Student: A loop leucine of the target, a Kazal-like domain-containing protein from Bacteroidota, meets both strand and helices of this 76-residue minibinder. How is the interface built around it?

The target sequence is MKQFKSFTVVFSVMLLIFSGSCQKSDSECIDESRMSNNPCTLDYNPVCGCDGRTYSNACFADRAGVTRWTPGVCP

The starting binder is DNESEEEYIRIIREVLALLEKMLETGKARITRDPEDPSIYYLEMDGQPVLIENLIKMLKNLEMARQVLDVFREVAQ

Predicted starting complex, target first:
């Protein structure tokens, strides 16, 4: 009984430690809260997302949650 | 990589099938620039897309996926 309760407390504290050490799982590049299904036109103004993918234009990058991009096709 | 090539081929086949469907149902049309007969547009929902640029997008796997997404939306 007492040993079981102590183990339960230690186990709970360990779970809180691991949960509290959870850094944001999303990368600096992709912000999942910005992902959307907003319509984009097919204007050809390619950008290279910080995720290393080429998007047809910034609307598609933004739709994918990409937070930073540079003009042009990825190298 | 065979997986990327297989995915690319599947995307292109679906894009072409959707294009045919959109043209048949009147959701898209192909028009020619009145001042330059070598320039063609694909018009969807009143938004013209240069065919030359469409081809450039279809030559890149990720951009081809984006074309597919748009065509799926228009064809519905």
């Amino acid at each position: 009984m007492k040993q079981f309760k102590s183990f339960t407390v230690v186990f709970s504290v360990m779970l809180l430690i691991f949960s509290g050490s959870c850094q944001k799982s999303d990368s600096e590049c992709i912000d999942e809260s910005r992902m959307s299904n907003n319509p984009c036109t097919l204007d050809y103004n390619p950008v290279c997302g910080c995720d290393g993918r080429t998007y047809s234009n910034a609307c598609f990058a933004d739709r994918a949650g990409v937070t930073r991009w540079t003009p042009g096709v990825c190298p | 990589d065979n997986e990327s090539e297989e995915e690319y081929i599947r995307i292109i086949r679906e894009v072409l099938a959707l294009l045919e469907k959109m043209l048949e149902t009147g959701k898209a049309r192909i028009t020619r620039d009145p001042e330059d007969p070598s320039i063609y547009y694909l018009e969807m929902d009143g938004q013209p897309v240069l065919i030359e640029n469409l081809i450039k997008m279809l030559k890149n796997l990720e951009m081809a996926r984006q074309v597919l997404d748009v065509f799926r939306e228009v064809a519905q």

Tutor: All structures and outcomes here come from computation, not from laboratory measurement. That leucine, L42, touches binder V49, M57, V67 and V70. Nearby, target Y44 lies against N53, K56 and M57 of the binder's second helix. The third helix runs across the target's strand R53, T54 and Y55, past S56, to its helical residues F60 and R63. We call the best design so far the template, and compare each mutant with it.

Student: What do the binder mutations Q66T and V70T do?

Tutor: They are predicted to weaken binding greatly. In the third helix, Q66 hydrogen-bonds to target S56 and touches Y55 and F60, while V70 meets target L42 and F60. The mutant has no reliable placement. Threonine may be too short at 66, too polar at 70, or both.

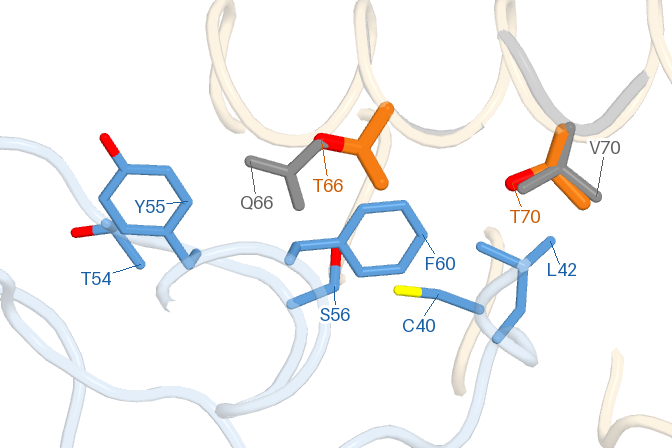
Q66T and V70T on the template's pose, with old side chains gray, new ones orange, and target residues, including L42, S56 and F60, blue. Dashes in these pictures mark polar contacts in a single prediction; the description keeps to bonds found in a majority of the models.

Student: And Q47E with E62K?

Tutor: That mutant ranks far worse. Q47, in the binder's third strand, rests on target T41, and E62 on target R53. The new contacts are uncertain, but lysine could be repelled by that arginine.

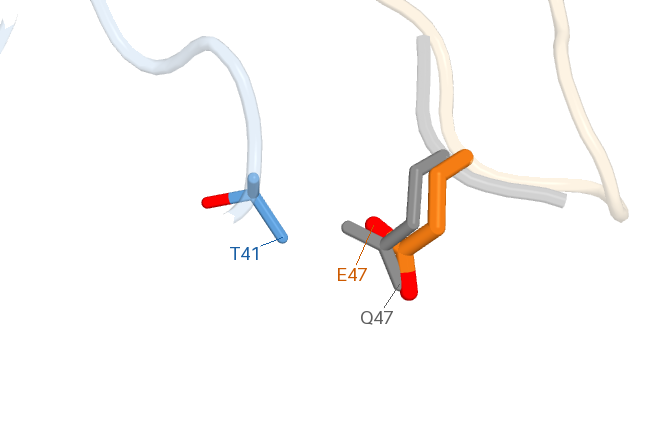
Q47E beside target T41, on the template's pose.

Student: How about M63Y, Q66V and E73W?

Tutor: Predicted binding is much worse, with no dependable pose. Binder M63 nestles among target Y44, T54, Y55 and S56, where tyrosine may not fit, and valine cannot supply Q66's side-chain hydrogen bonds. E73 has no stable contact to lose.

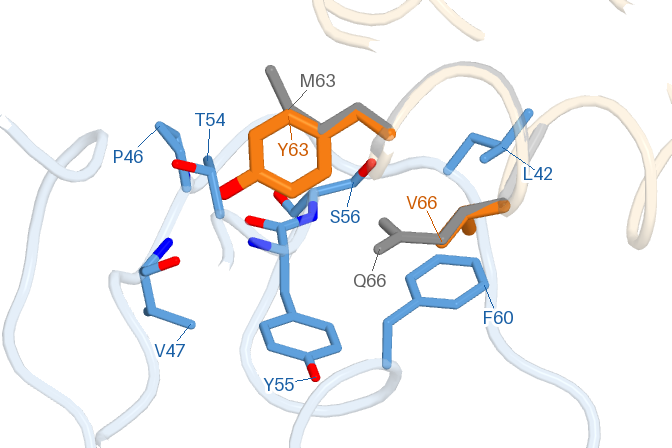
M63Y and Q66V overlaid near target T54, Y55, S56 and F60.

Student: What about M63N, Q66N and V70A?

Tutor: The modelled interface deteriorates sharply, and the binder's position becomes unclear. Each mutation shortens a contacting side chain, plausibly leaving gaps over target L42, Y55 and F60.

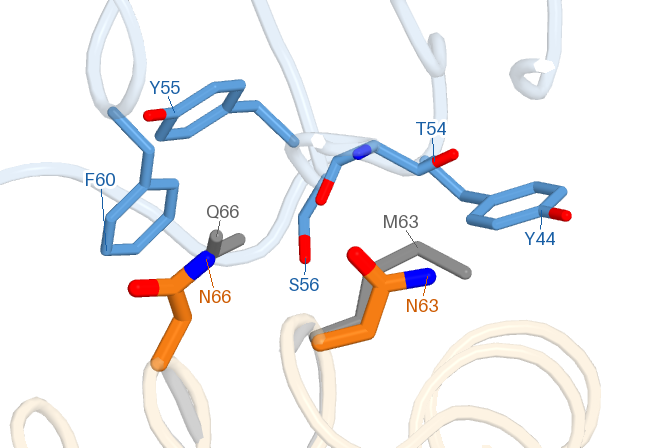
M63N and Q66N overlaid near target Y44, Y55, S56 and F60.

Student: What happens with I12V and E62D?

Tutor: This mutant is predicted to bind far better, and becomes the template. Like E62, D62 lies against target R53, but it also touches T54 and hydrogen-bonds to its backbone. Binder Q66 gains a bond to that backbone too. The shorter acid may let the helix settle against the strand. Position 12, in the first helix, makes no lasting target contact, though its contribution cannot be separated.

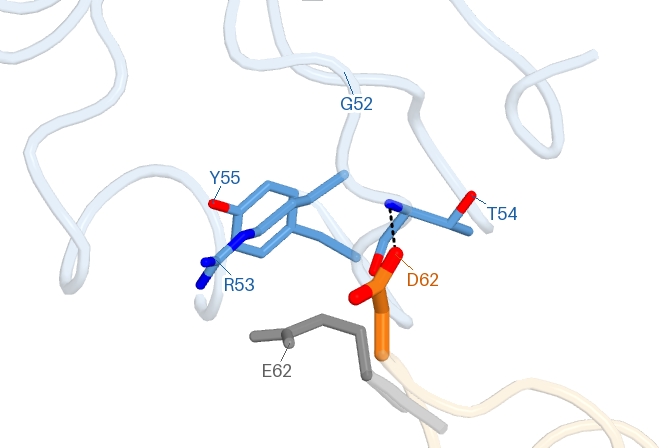
E62D with target R53, T54 and Y55.

Student: How do N60S and V70L fare?

Tutor: They rank far worse, leaving no trustworthy placement. The binder's loop residue N60 only grazes target T54 and V73. Leucine keeps position 70 hydrophobic, but may be too long for valine's place against target L42 and F60.

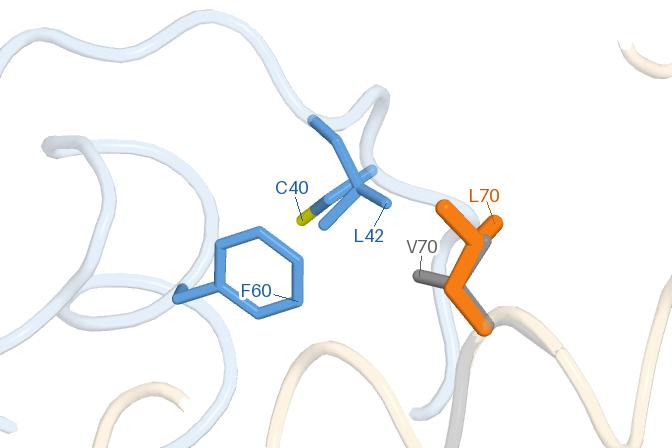
V70L overlaid near target C40, L42 and F60.

Student: And L50K, N53D and M63L?

Tutor: They are predicted to impair binding severely. Position 50 still has no regular target contact, and D53 keeps asparagine's contact with target Y44. L63 holds target T54, Y55 and S56 but loses Y44, while binder M57 loses S56. Branched leucine may lack methionine's reach, although the new charges could also matter.

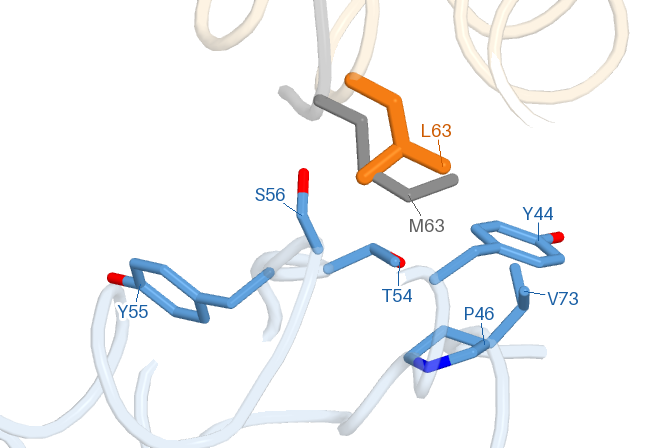
M63L among target Y44, T54, Y55 and S56.

Student: What follows from M57H and D62G?

Tutor: Modelled binding weakens greatly, and the pose is unresolved. Binder M57 spans target L42, Y44 and S56, a surface that polar, rigid histidine may cover poorly. Glycine removes the acid beside target R53 and T54, and could loosen the helix.

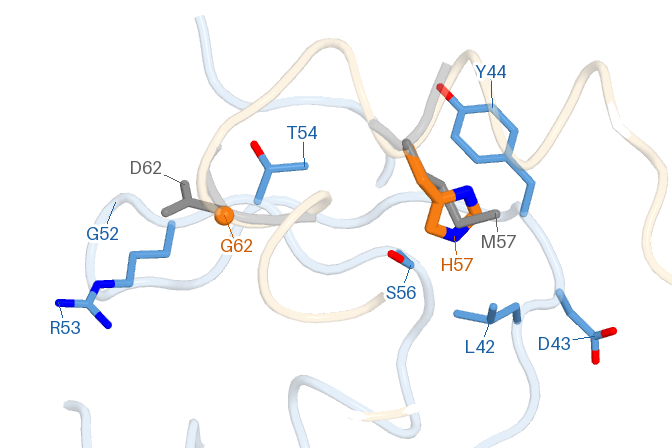
M57H and D62G overlaid near target L42, Y44, R53 and T54.

Student: And from K56E with V70D?

Tutor: A much worse ranking, with no settled pose. Binder K56 leans on target Y44, and its charge is now reversed. Aspartate at 70 would put a charge against target L42 and F60, where shedding its water is probably costly.

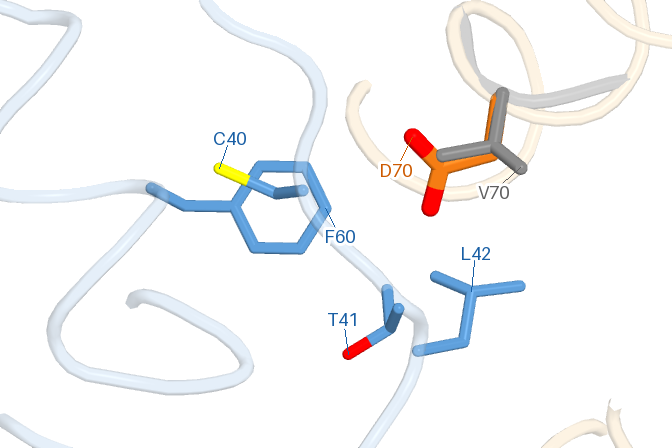
V70D overlaid near target T41, L42 and F60.

Student: What do D62S and V70Y give?

Tutor: The modelled interface deteriorates badly. S62 keeps the hydrogen bond to target T54's backbone but loses the packing against R53 and T54. Y70 touches target T41 and L42, giving up valine's contact with F60. Binder E73 gains a salt bridge to target R63, apparently too little compensation.

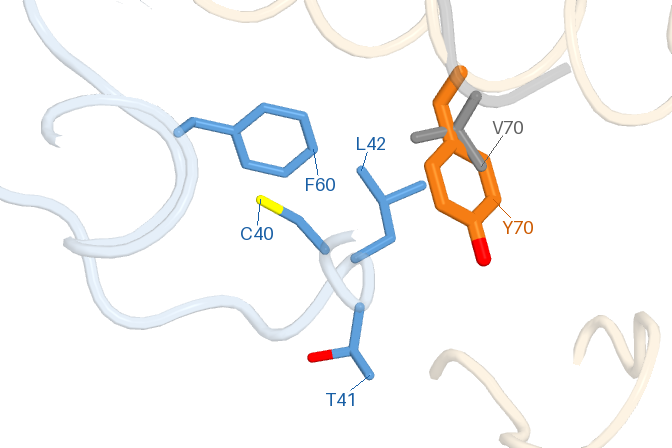
V70Y with target T41, L42 and F60.

Student: How about N60D and E73A?

Tutor: That pair ranks worse. D60 still brushes target T54 but no longer V73, and position 73 has no persistent partner either way. Binder D69 picks up a salt bridge with target R63, yet D62 loses its packing and hydrogen bond at T54. A neighbouring negative charge may be disturbing D62.

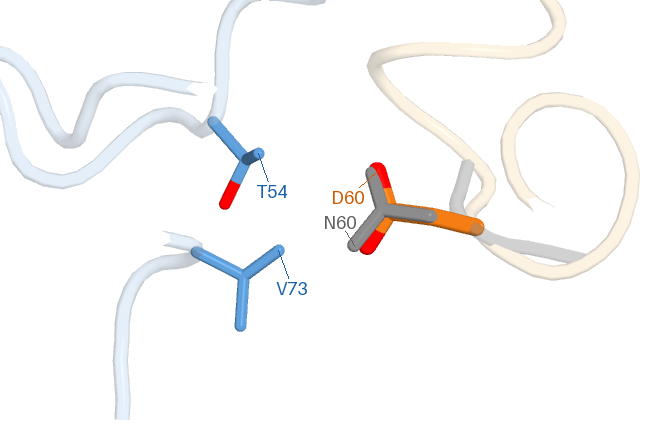
N60D near target T54 and V73.

Student: What about V49M, K56F and Q66D?

Tutor: The mutant is predicted to bind far worse. M49 and F56 retain their predecessors' contacts with target L42 and Y44, respectively. D66 still hydrogen-bonds to target S56 and touches F60, but loses Y55 and the T54 backbone, suggesting it is too short. Binder M57 also loses S56 and M63 loses Y55, although D69 pairs with target R63.

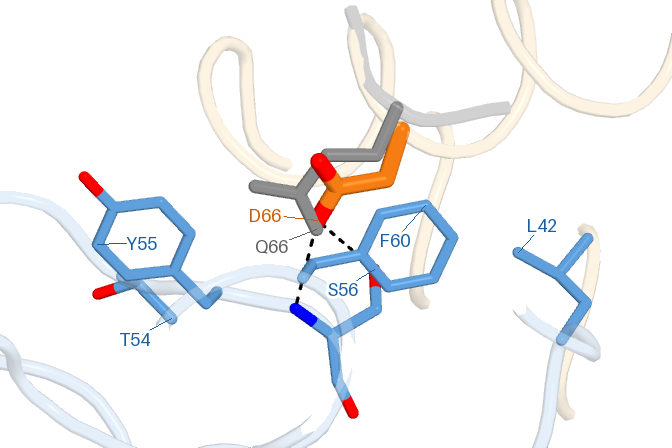
Q66D with target T54, Y55, S56 and F60.

Student: And Q47D with M63F?

Tutor: They are predicted to impair binding heavily, and no clear pose emerges. Aspartate may not reach target T41 as glutamine does, and a rigid ring may not follow methionine's path between target Y44 and the strand.

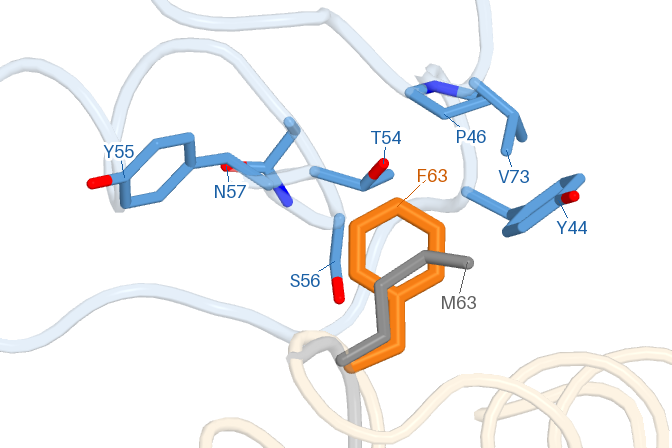
M63F overlaid near target Y44, T54, Y55 and S56.

Student: Where do N53L, V70L and E73D rank?

Tutor: Far worse than the template, with the new contacts undetermined. Leucines replace N53 against target Y44 and V70 against L42 and F60, while E73 has no regular partner. V70L recurs from an earlier poor mutant, which casts suspicion on it without isolating it.

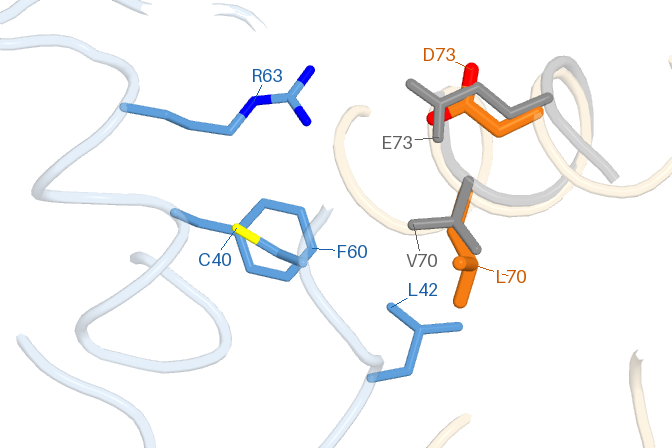
V70L and E73D overlaid near target L42, F60 and R63.

Student: What about L16I, M44F and E73H?

Tutor: They are predicted to strengthen binding, and all pass into the template. Positions 16 and 73 have no stable target contact before or after, and F44, in the binder's second strand, only skims target L42, as methionine does. Elsewhere, binder Q47 gains a hydrogen bond to L42's backbone, D69 forms the salt bridge with target R63 also seen in the starting design, and V49 loses L42. Repacking within the binder might explain this, but no single mutation can be credited.

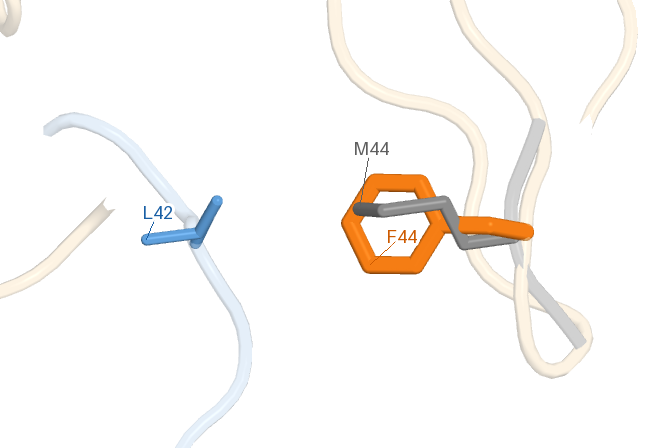
M44F beside target L42.

Student: How do Q47H, N60A and D69N fare?

Tutor: Predicted binding weakens sharply, with no reliable placement. Histidine may disrupt Q47's hold on target T41 and the L42 backbone, alanine trims the light contact with T54 and V73, and neutral asparagine cannot form a salt bridge with target R63.

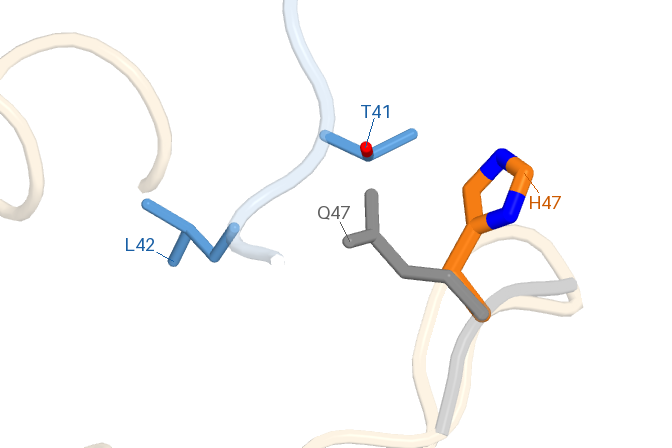
Q47H overlaid near target T41 and L42.

Student: And Q47N with N60P?

Tutor: This mutant ranks much worse, and its pose is uncertain. Asparagine keeps glutamine's amide but may fall short of target L42's backbone. Proline could distort the binder loop leading into the third helix.

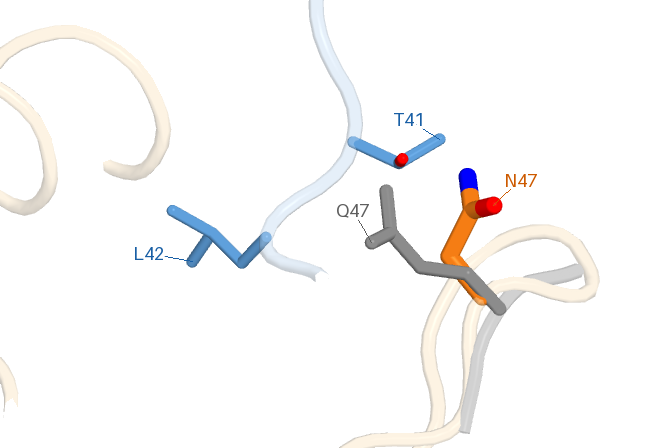
Q47N overlaid beside target T41 and L42.

Student: What do N53Y, N60S and M63V do?

Tutor: The modelled interface deteriorates greatly, and the new contacts cannot be trusted. Tyrosine may crowd target Y44, serine alters the loop near T54, and short, branched valine probably cannot fill M63's space.

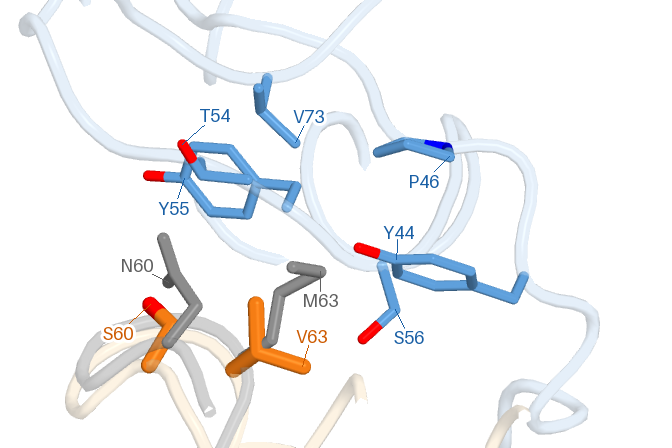
M63V and N60S near target Y44, T54, S56 and V73.

Student: And E20R with P34K?

Tutor: The ranking is essentially unchanged, so the template stays. These positions, in the binder's first helix and a loop, have no sustained target contact before or after, which probably explains the indifference.

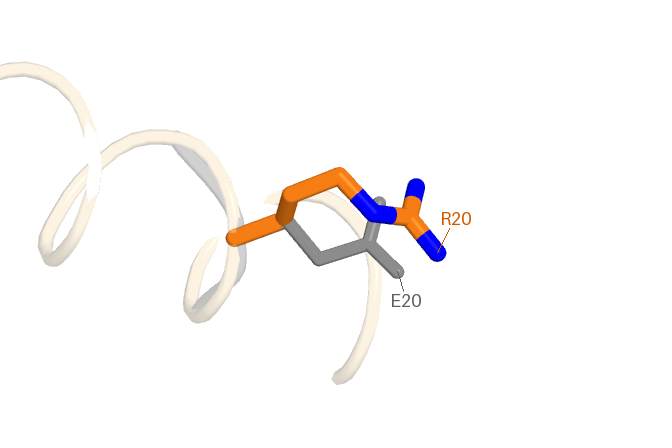
E20R, with no target residue near enough to draw.

Student: Which design is best overall?

Tutor: The one carrying I12V, L16I, M44F, E62D and E73H. It ranks far better than the start, and its interface is predicted with confidence.

Its sequence is DNESEEEYIRIVREVIALLEKMLETGKARITRDPEDPSIYYLEFDGQPVLIENLIKMLKNLDMARQVLDVFRHVAQ

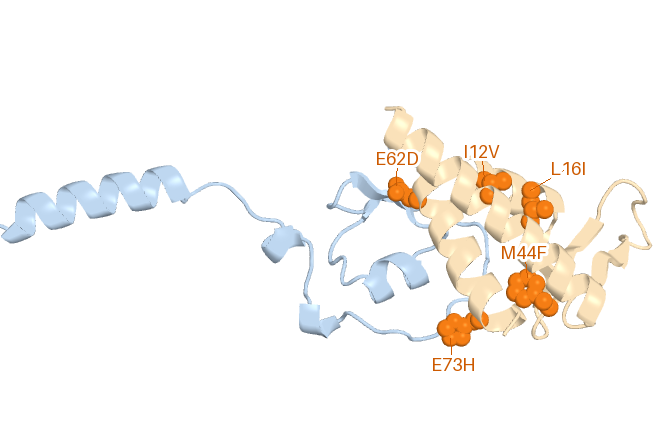
The final complex, with the target pale blue, the binder pale orange, and side chains that differ from the start as orange spheres.

Student: So what does this target want from a binder?

Tutor: The predictions favor closely fitted hydrophobic side chains bordered by polar ones that reach the target's backbone. Because the mutations come in groups, each preference is an inference. Flexible methionines at binder 57 and 63 cover target Y44 and S56, with N53 and K56 also against Y44. Compact valines at 67 and 70 meet target L42, the latter also F60.

Among the polar positions, length seems to matter. The favored set is aspartate at 62 for target R53 and T54, glutamine at 66 for T54 and S56, glutamine at 47 for T41 and the L42 backbone, and aspartate at 69 for R63.

The predictions disfavor mutants with rings or branching at binder 63, larger or polar residues at 70, shorter side chains at 47 or 66, or no acid at 62. They leave more room for change at positions that touch the target little or not at all.